# Questions about a minibinder and its cupin target

The target is a cupin domain-containing protein from Sandarakinorhabdus, possibly one domain of it: MPLIRPEAMLVEDEDAPGGIIRSQWISEPGGLQQFGALIQTIPPGASTSRNHWHAHEDEMLLLLEGSLLLHEGGVVTPMQPGDAATFAAGVAIGHHLENASDHPARLLVVGTRAPTDIITYTEDGRRCVRVRALPEDLWVDSEGRLL

The starting design is a minibinder of 63 residues: SFEADLEELLDYLDEVFKGKIPSDVEFVKRVAAEYLRRQGPPVLARFLRPARNGESLRTNRAR

Backbone model:
Amino acid sequence: MPLIRPEAMLVEDEDAPGGIIRSQWISEPGGLQQFGALIQTIPPGASTSRNHWHAHEDEMLLLLEGSLLLHEGGVVTPMQPGDAATFAAGVAIGHHLENASDHPARLLVVGTRAPTDIITYTEDGRRCVRVRALPEDLWVDSEGRLL
Amino acid sequence: SFEADLEELLDYLDEVFKGKIPSDVEFVKRVAAEYLRRQGPPVLARFLRPARNGESLRTNRAR
Repeated sequence: MPLIRPEAMLVEDEDAPGGIIRSQWISEPGGLQQFGALIQTIPPGASTSRNHWHAHEDEMLLLLEGSLLLHEGGVVTPMQPGDAATFAAGVAIGHHLENASDHPARLLVVGTRAPTDIITYTEDGRRCVRVRALPEDLWVDSEGRLL
Repeated sequence: SFEADLEELLDYLDEVFKGKIPSDVEFVKRVAAEYLRRQGPPVLARFLRPARNGESLRTNRAR
């Protein structure tokens, strides 16, 4: 179905530091396979993720409402509605976004879906090895040992 | 057999890694091979099932 109304989006709620993040998936009801697309609502005090980067997948964010702080390589930059952030695959600079305001923030998130990926979490060096043909993600410690 | 399943996985990974950084290829192959060694036949039966992207993304953020 080419038209996806808000009530047809797939809703997933996730506990995160600072509160519950709501994700409204557009790509799933639309049957998209080459990238994921969702709207996230980030409550006050929450962050989008732990600090991380992707080896094989591009990521783009577009802020729709509210305000966020972009953390990238230890640099903190404010984002306002209409601002976008892009994270090209293989750029080894960890990032995450923080809602330090007292209002919810909403953003469009788009990420490519490569056959494989390596996601590095910069704070502890853990990595997620993704092989989409396998039934689960493969977590490794900072030394590369499968957990 | 395990040997046949491993060969199929490694051939698949070689195909999807064309043009990628060589160190990533060897790392992913090693980790995936170790995963297959630990799991056994039931996981191999699920090898070719597509994963939903939202589920994978959610798991990454939760970890």

The binder has three helices and a tail. Helix 2 lies across the target's strand residues Ile118, Val129, Leu138 and Val140, with target His56 near one end and Leu146 near the other. Helices 1 and 3 meet the target loops around Pro115 and Ala133 to Pro135.

Every structure and outcome here is computed, not measured. Each trial alters the parent sequence, meaning the best design so far, and is compared with it.

## Helix 1 and the tail

Would the binder be expected to bind better or worse after Phe17→Met and Arg58→Asn?

Far better, according to the prediction. In helix 1, Phe17 rests against the target's His56 and Thr116, whereas the slimmer, more flexible methionine meets only Thr116. Tail position 58 grazes target Glu12 with either side chain. These contacts do not explain so large a gain, and neither substitution can be credited alone. Both enter the parent sequence.

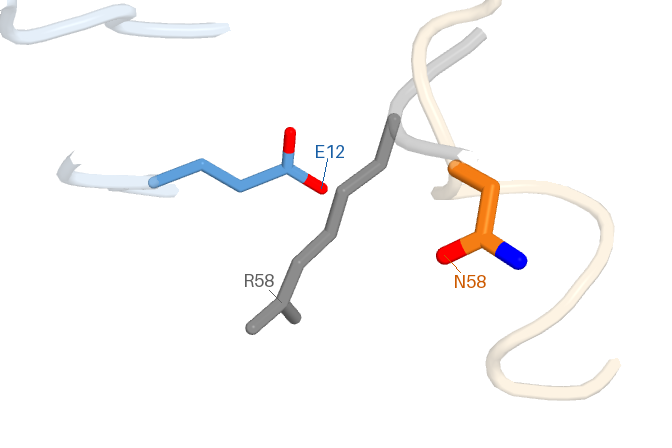
Arg58→Asn near target Glu12, with the old side chain in gray, the new one in orange and the target in blue. Throughout, dashed lines are the polar contacts of just the one model drawn; the discussion ignores those that don't recur across predictions.

How do Thr59→Trp and Arg63→Val affect recognition of the target?

Predicted recognition looks essentially the same. In the tail, Thr59 has no steady partner, while tryptophan reaches the target's Trp25 and Gly111. Position 63 gives up a faint contact with target Arg50, and the binder shifts. The added aromatic packing brings no net benefit, so the parent sequence stays.

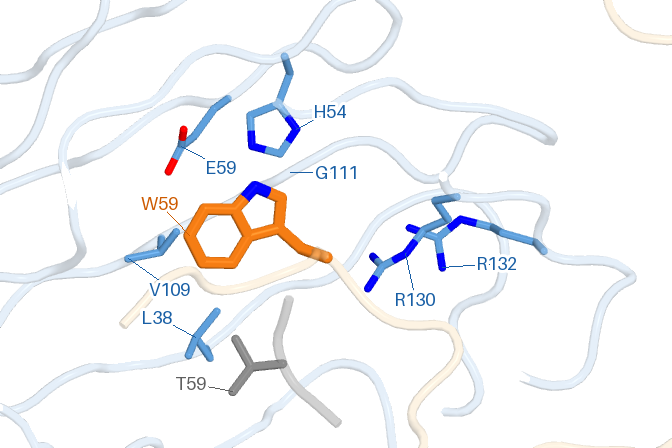
Thr59→Trp among target residues including His54, Gly111 and Arg130.

Are Tyr12→Phe, Val16→Gly and Asn60→Trp harmful or helpful to the complex?

Harmful, in the model. Phe12 keeps helix 1 against target Ala133 and adds Val131, but Gly16 loses most of valine's contact with target Pro115. As the binder shifts, tail position 60 trades a brush with target Tyr121 for packing against Ala16, Pro17, Ser49 and Arg50, and binder Leu57 gains a backbone hydrogen bond to target Glu12. Glycine lacks a side chain and tends to destabilise helices, which may outweigh these additions, although the trial does not isolate it. None is kept.

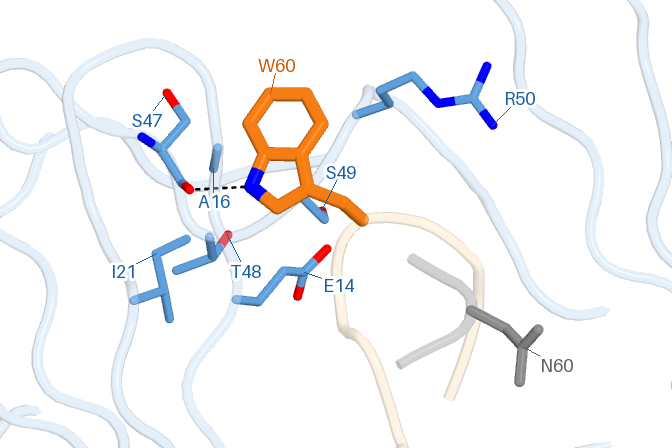
Asn60→Trp beside target residues including Ala16, Ser49 and Arg50.

## Helix 2 and its surroundings

Are Lys20→Glu and Arg30→Lys predicted gain-of-affinity substitutions?

No, computed affinity is about unchanged. Loop position 20 leans on target His56 with either charge. In helix 2, Lys30 only skims target Gly144, whose backbone accepts a hydrogen bond from the parent's arginine. The binder shifts and makes contacts that may compensate, including one from its Phe27 to that same glycine. The parent sequence stands.

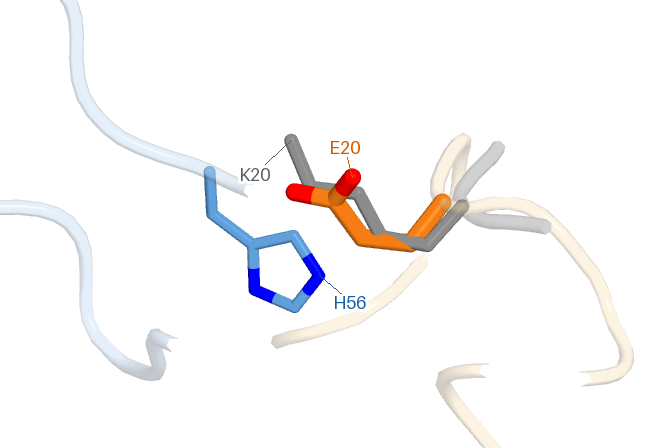
Lys20→Glu next to target His56.

Would Asp24→Leu with Phe47→Asp be expected to mature affinity?

No, the pair sharply erodes predicted affinity, and the binder can no longer be placed reliably. In the parent sequence, Asp24 of helix 2 hydrogen-bonds to target His56 and touches Ile118, while Phe47 of helix 3 lightly meets target Ala133 and Leu134. Leucine may suit the histidine's polar surroundings poorly, and aspartate puts a charge beside a nonpolar patch. Either could contribute, and both are dropped.

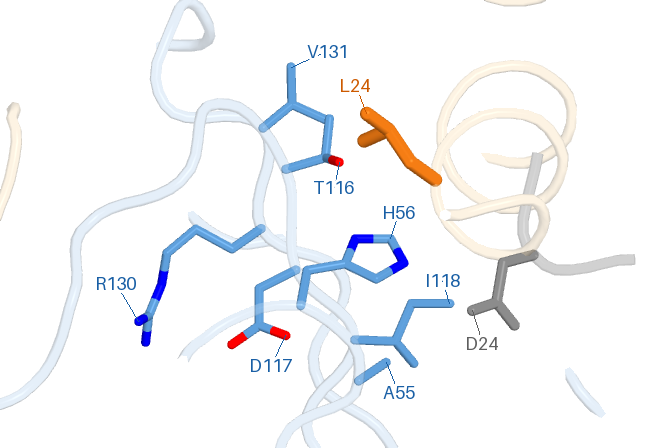
Asp24→Leu laid onto the parent's pose, near target His56, Thr116 and Ile118.

Would modelled binding be better or worse after Arg30→Thr, Ala32→Asp and Tyr35→Glu?

Far worse, apparently, with no dependable bound arrangement predicted. All three lie in helix 2. The parent's Tyr35 covers target Leu134, Pro135, Glu136 and Leu138 and hydrogen-bonds to Glu136. Its Ala32 sits at the edge of the two leucines, and its Arg30 bonds to the backbone of target Gly144. Two new acids probably fit badly on a greasy surface that already carries a glutamate, but the effects cannot be separated. The parent sequence is retained.

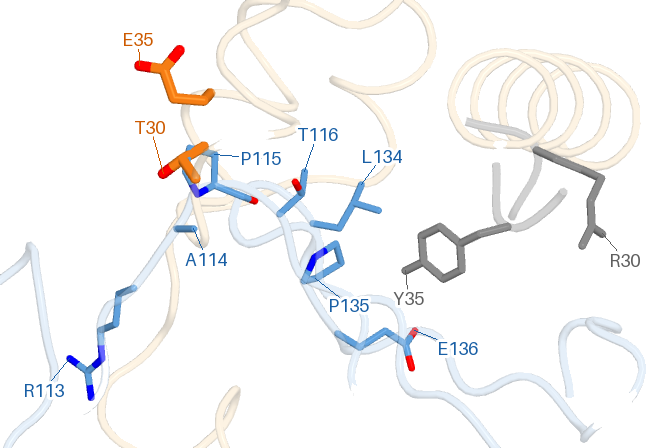
Tyr35→Glu and Arg30→Thr laid onto the parent's pose, with target residues including Pro115, Leu134 and Glu136.

## The target's Ala133 loop and nearby strands

What do Leu9→Phe, Phe47→Ser and Ser56→Trp do to recognition?

Predicted recognition improves. Leu9 in helix 1 has no steady contact, but the larger phenylalanine reaches target Ala133 and Leu134. Ser47 stays loosely beside that loop, and tail position 56, previously free, now lies against target Trp25, Glu28 and Arg113. The binder shifts, so its Leu36 meets target Leu134 and its Leu13 leaves target Val131. Fuller coverage of the nonpolar loop is a plausible reason for the gain. All three substitutions join the parent sequence.

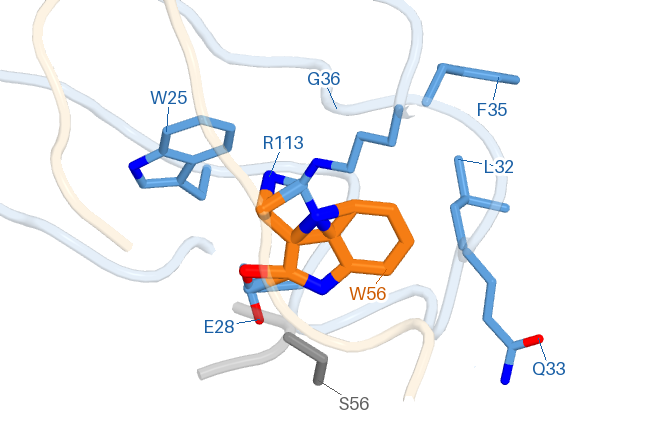
Ser56→Trp with target residues including Trp25, Glu28 and Arg113.

Do Val16→Ala, Ser47→Ala and Thr59→Ala harm or help the complex?

Neither; the prediction is roughly neutral. Binder Ala16 still rests on target Pro115, suggesting that a methyl group suffices where glycine makes little contact. Position 47 remains lightly against target Ala133 and Leu134, and position 59 swaps a glancing contact with target His54 for one with Arg132. The tail picks up other contacts without net benefit, and nothing is carried forward.

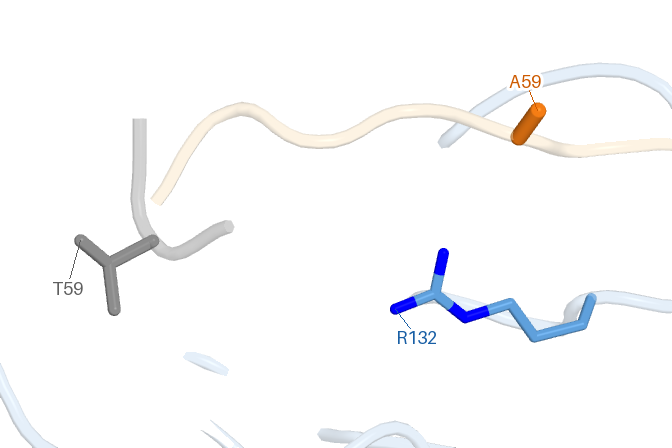
Thr59→Ala near target Arg132.

Do Ala4→Glu, Val28→Ile and Trp56→Ser bring a predicted gain of affinity?

No, it stays about the same. Position 4 in helix 1 has no steady partner either way, and Ile28 in helix 2 meets target Thr116, Ile118 and Val129 just as valine does. Ser56 gives up the tryptophan's contacts and touches target Arg132 instead. This hints that Trp56 is not essential to the earlier gain, though it remains in the unchanged parent sequence.

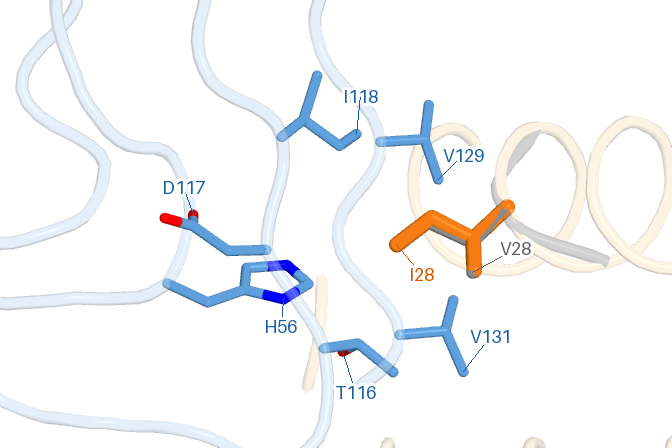
Val28→Ile among target residues including Thr116, Ile118 and Val129.

Would the model count Asp24→Val as an affinity-maturing change?

No, predicted affinity falls steeply, and no trustworthy pose emerges. Valine is nonpolar, cannot hydrogen-bond to target His56 as aspartate does, and has a branched shape that helices disfavor. This substitution stands alone, so the loss belongs to position 24. Together with the leucine trial, it suggests that this spot beside target His56 and Ile118 prefers a polar side chain. Asp24 stays.

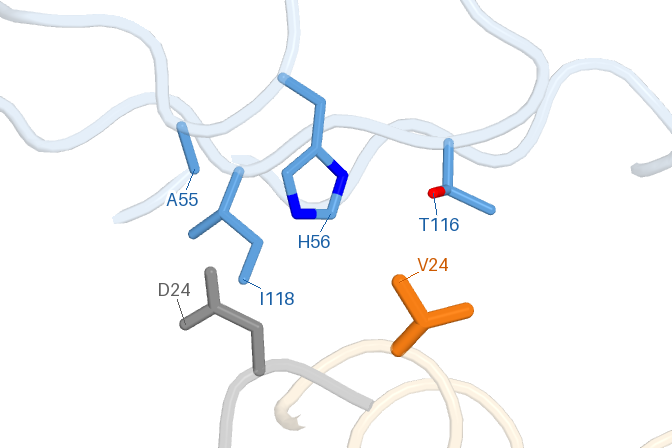
Asp24→Val laid onto the parent's pose, with target Ala55, His56, Thr116 and Ile118.

## The tail and the helical face

Should the binder bind better or worse after Asn60→Ser and Arg63→Tyr?

Neither, predicted binding is similar. Both tail positions lack steady contacts in the parent sequence. Ser60 hydrogen-bonds to target Arg130 and Asp137 and, through its backbone, to Arg132, while Tyr63 grazes target His52, His54 and Tyr121. Such bonds may only repay the cost of displacing water and ordering a flexible tail. The pair is not adopted.

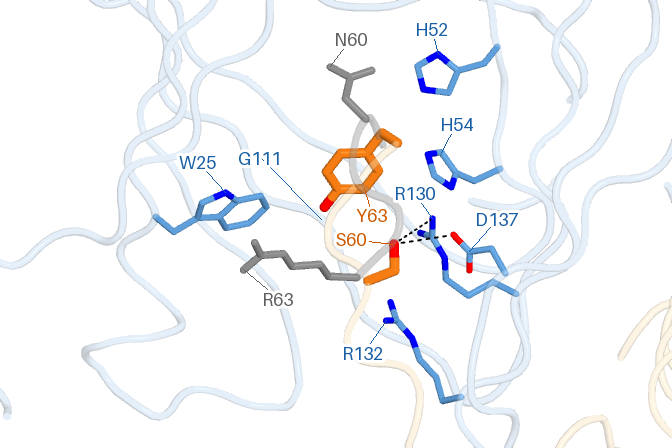
Arg63→Tyr and Asn60→Ser with target residues including His52, His54, Arg130 and Asp137.

What is the effect of Arg61→Ile on how well the binder recognises the target?

Recognition looks much the same in the model. The tail's Arg61 forms a salt bridge with target Glu12 and lies on Trp25, but also sits near the target's positive Arg113. Isoleucine keeps only the Trp25 contact. Losing an attraction and a repulsion together may roughly balance out, and the parent sequence keeps its arginine.

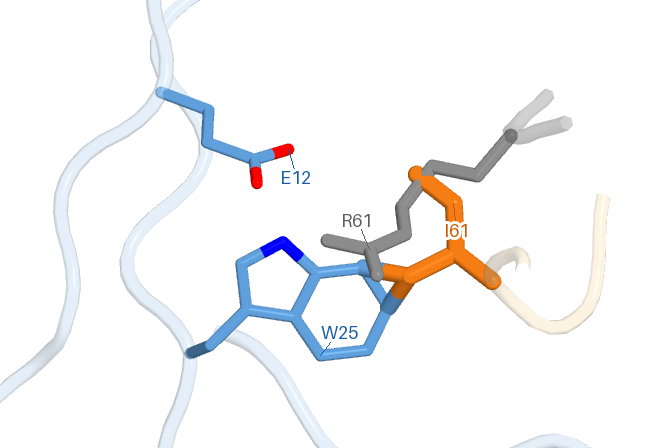
Arg61→Ile beside target Glu12 and Trp25.

Is the combination of Phe9→Ile, Val31→Ala and Ala62→Arg harmful or helpful?

Very harmful, the prediction says, and the binder adopts a different pose. Ile9 loses the ring's contacts with target Ala133 and Leu134. In helix 2, Val31 spans target Val129, Leu138 and Val140, whereas alanine reaches only Val129. Tail position 62 goes from brushing target Arg130 to packing against Leu10, Glu12, Trp25 and Glu28, with a salt bridge to Glu12. The thinner packing of the helices probably outweighs this, though the arginine could itself favor the altered pose. All three are discarded.

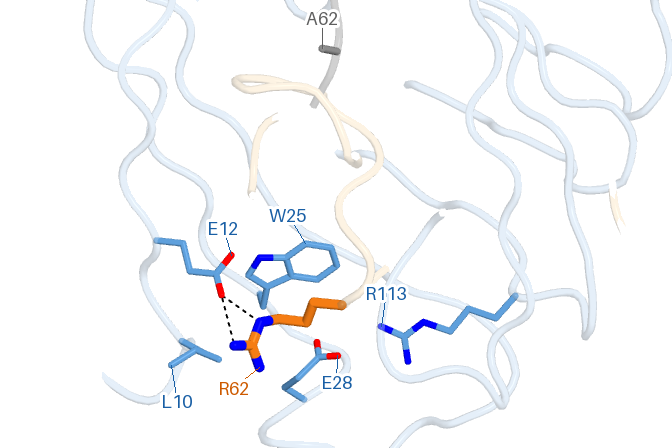
Ala62→Arg with target Leu10, Glu12, Trp25, Glu28 and Arg113.

Are Tyr12→Phe, Arg38→His and Leu57→Ile gain-of-affinity substitutions in the model?

No, expected affinity is essentially unchanged. Phe12 settles more firmly on target Ala133, and the tail's Ile57 pairs its backbone with that of target Arg132 while lying along Ala133 to Pro135. Meanwhile, His38 in helix 2 loses arginine's hydrogen bonds to the backbone of target Leu146 and Leu147, so gains and losses may cancel. Binder Asp24 also loses its bond to target His56, which suggests that this bond alone does not explain that position's sensitivity. The parent sequence stays.

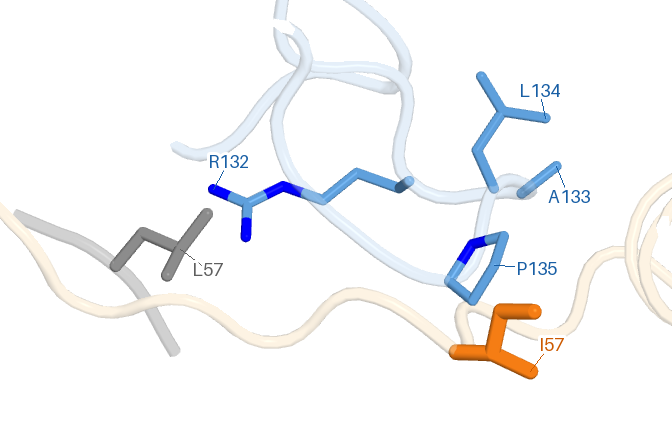
Leu57→Ile alongside target Arg132, Ala133, Leu134 and Pro135.

## Helix 3 and the adjoining loop

Would Glu55→Gln be predicted to mature affinity?

No, computed affinity stays flat. Neither side chain makes a lasting target contact from this loop position, so the charge appears to matter little. Glu55 is retained.

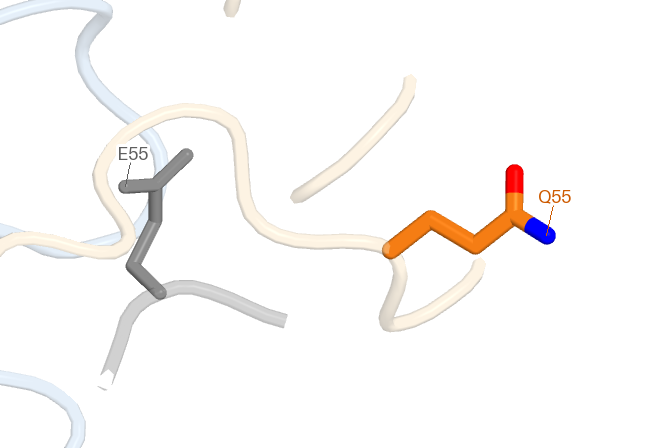
Glu55→Gln, with no target residue close enough to be drawn.

Would the binder be expected to bind better or worse after Pro50→Ala?

Better, by prediction. Pro50 in helix 3 has no steady partner, while alanine nestles against target Ala133. In the tail, Asn60 now touches target Arg130, and the backbone of Ala62 hydrogen-bonds to the same residue. Alanine restores the backbone NH that proline lacks, which may regularise the helix and help position the tail. The substitution enters the parent sequence.

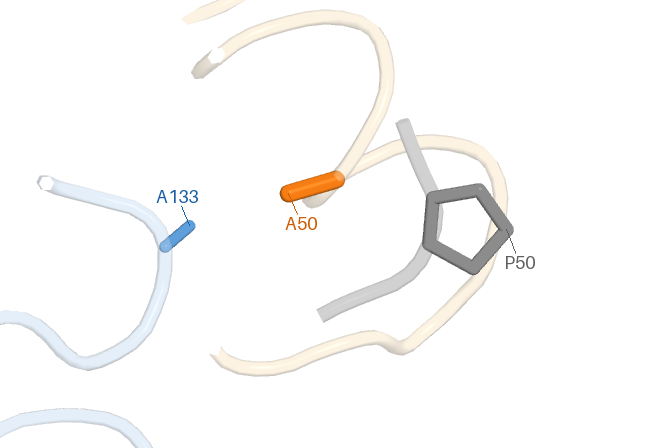
Pro50→Ala next to target Ala133.

## The whole interface

The best design carries Leu9→Phe, Phe17→Met, Phe47→Ser, Pro50→Ala, Ser56→Trp and Arg58→Asn, and is predicted to bind far better than the start, with a confidently modelled interface.

Its sequence is: SFEADLEEFLDYLDEVMKGKIPSDVEFVKRVAAEYLRRQGPPVLARSLRAARNGEWLNTNRAR

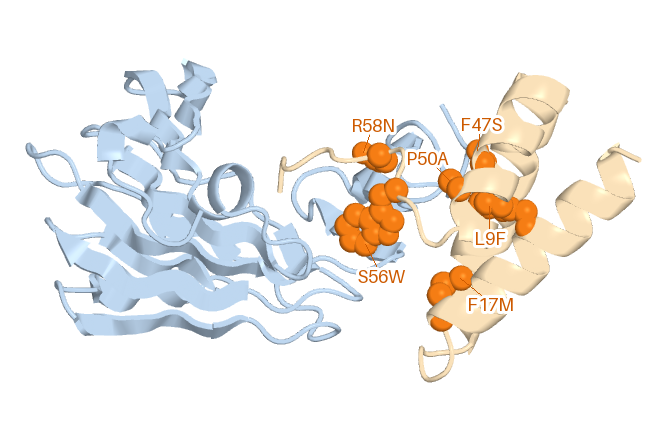
The final complex, with the target in pale blue, the binder in pale orange and side chains that differ from the start as orange spheres.

What does this target want from a binder?

The predictions favor a hydrophobic face on helix 2, with Phe27, Val28 and Val31 covering the target's Ile118, Val129, Leu138 and Val140, and binder Tyr35 lying over target Leu134 to Glu136. Isoleucine appears acceptable at position 28. The clearest single preference is for aspartate over a nonpolar residue at position 24, beside target His56. Binder Arg30 and Arg38 bond to the backbone near the target's C-terminus, but each is replaced in a neutral trial.

Around the target's Ala133 loop, the predictions favor alanine over proline at binder position 50 and, on evidence from combined substitutions, an aromatic ring at 9 and a small uncharged residue at 47. Valine or alanine at 16 covers target Pro115. Binder Met17 and Asn58 are favored as a pair: in the final model, the first touches target Thr116 and the second pairs its backbone with target Arg132 and Leu134.

The predictions argue against hydrophobic replacements for Asp24 and, less conclusively, against acids at 32, 35 or 47, glycine at 16, and smaller side chains at 9 and 31. New tail contacts often come without a predicted gain, so they are a poor trade for the packing of the helices.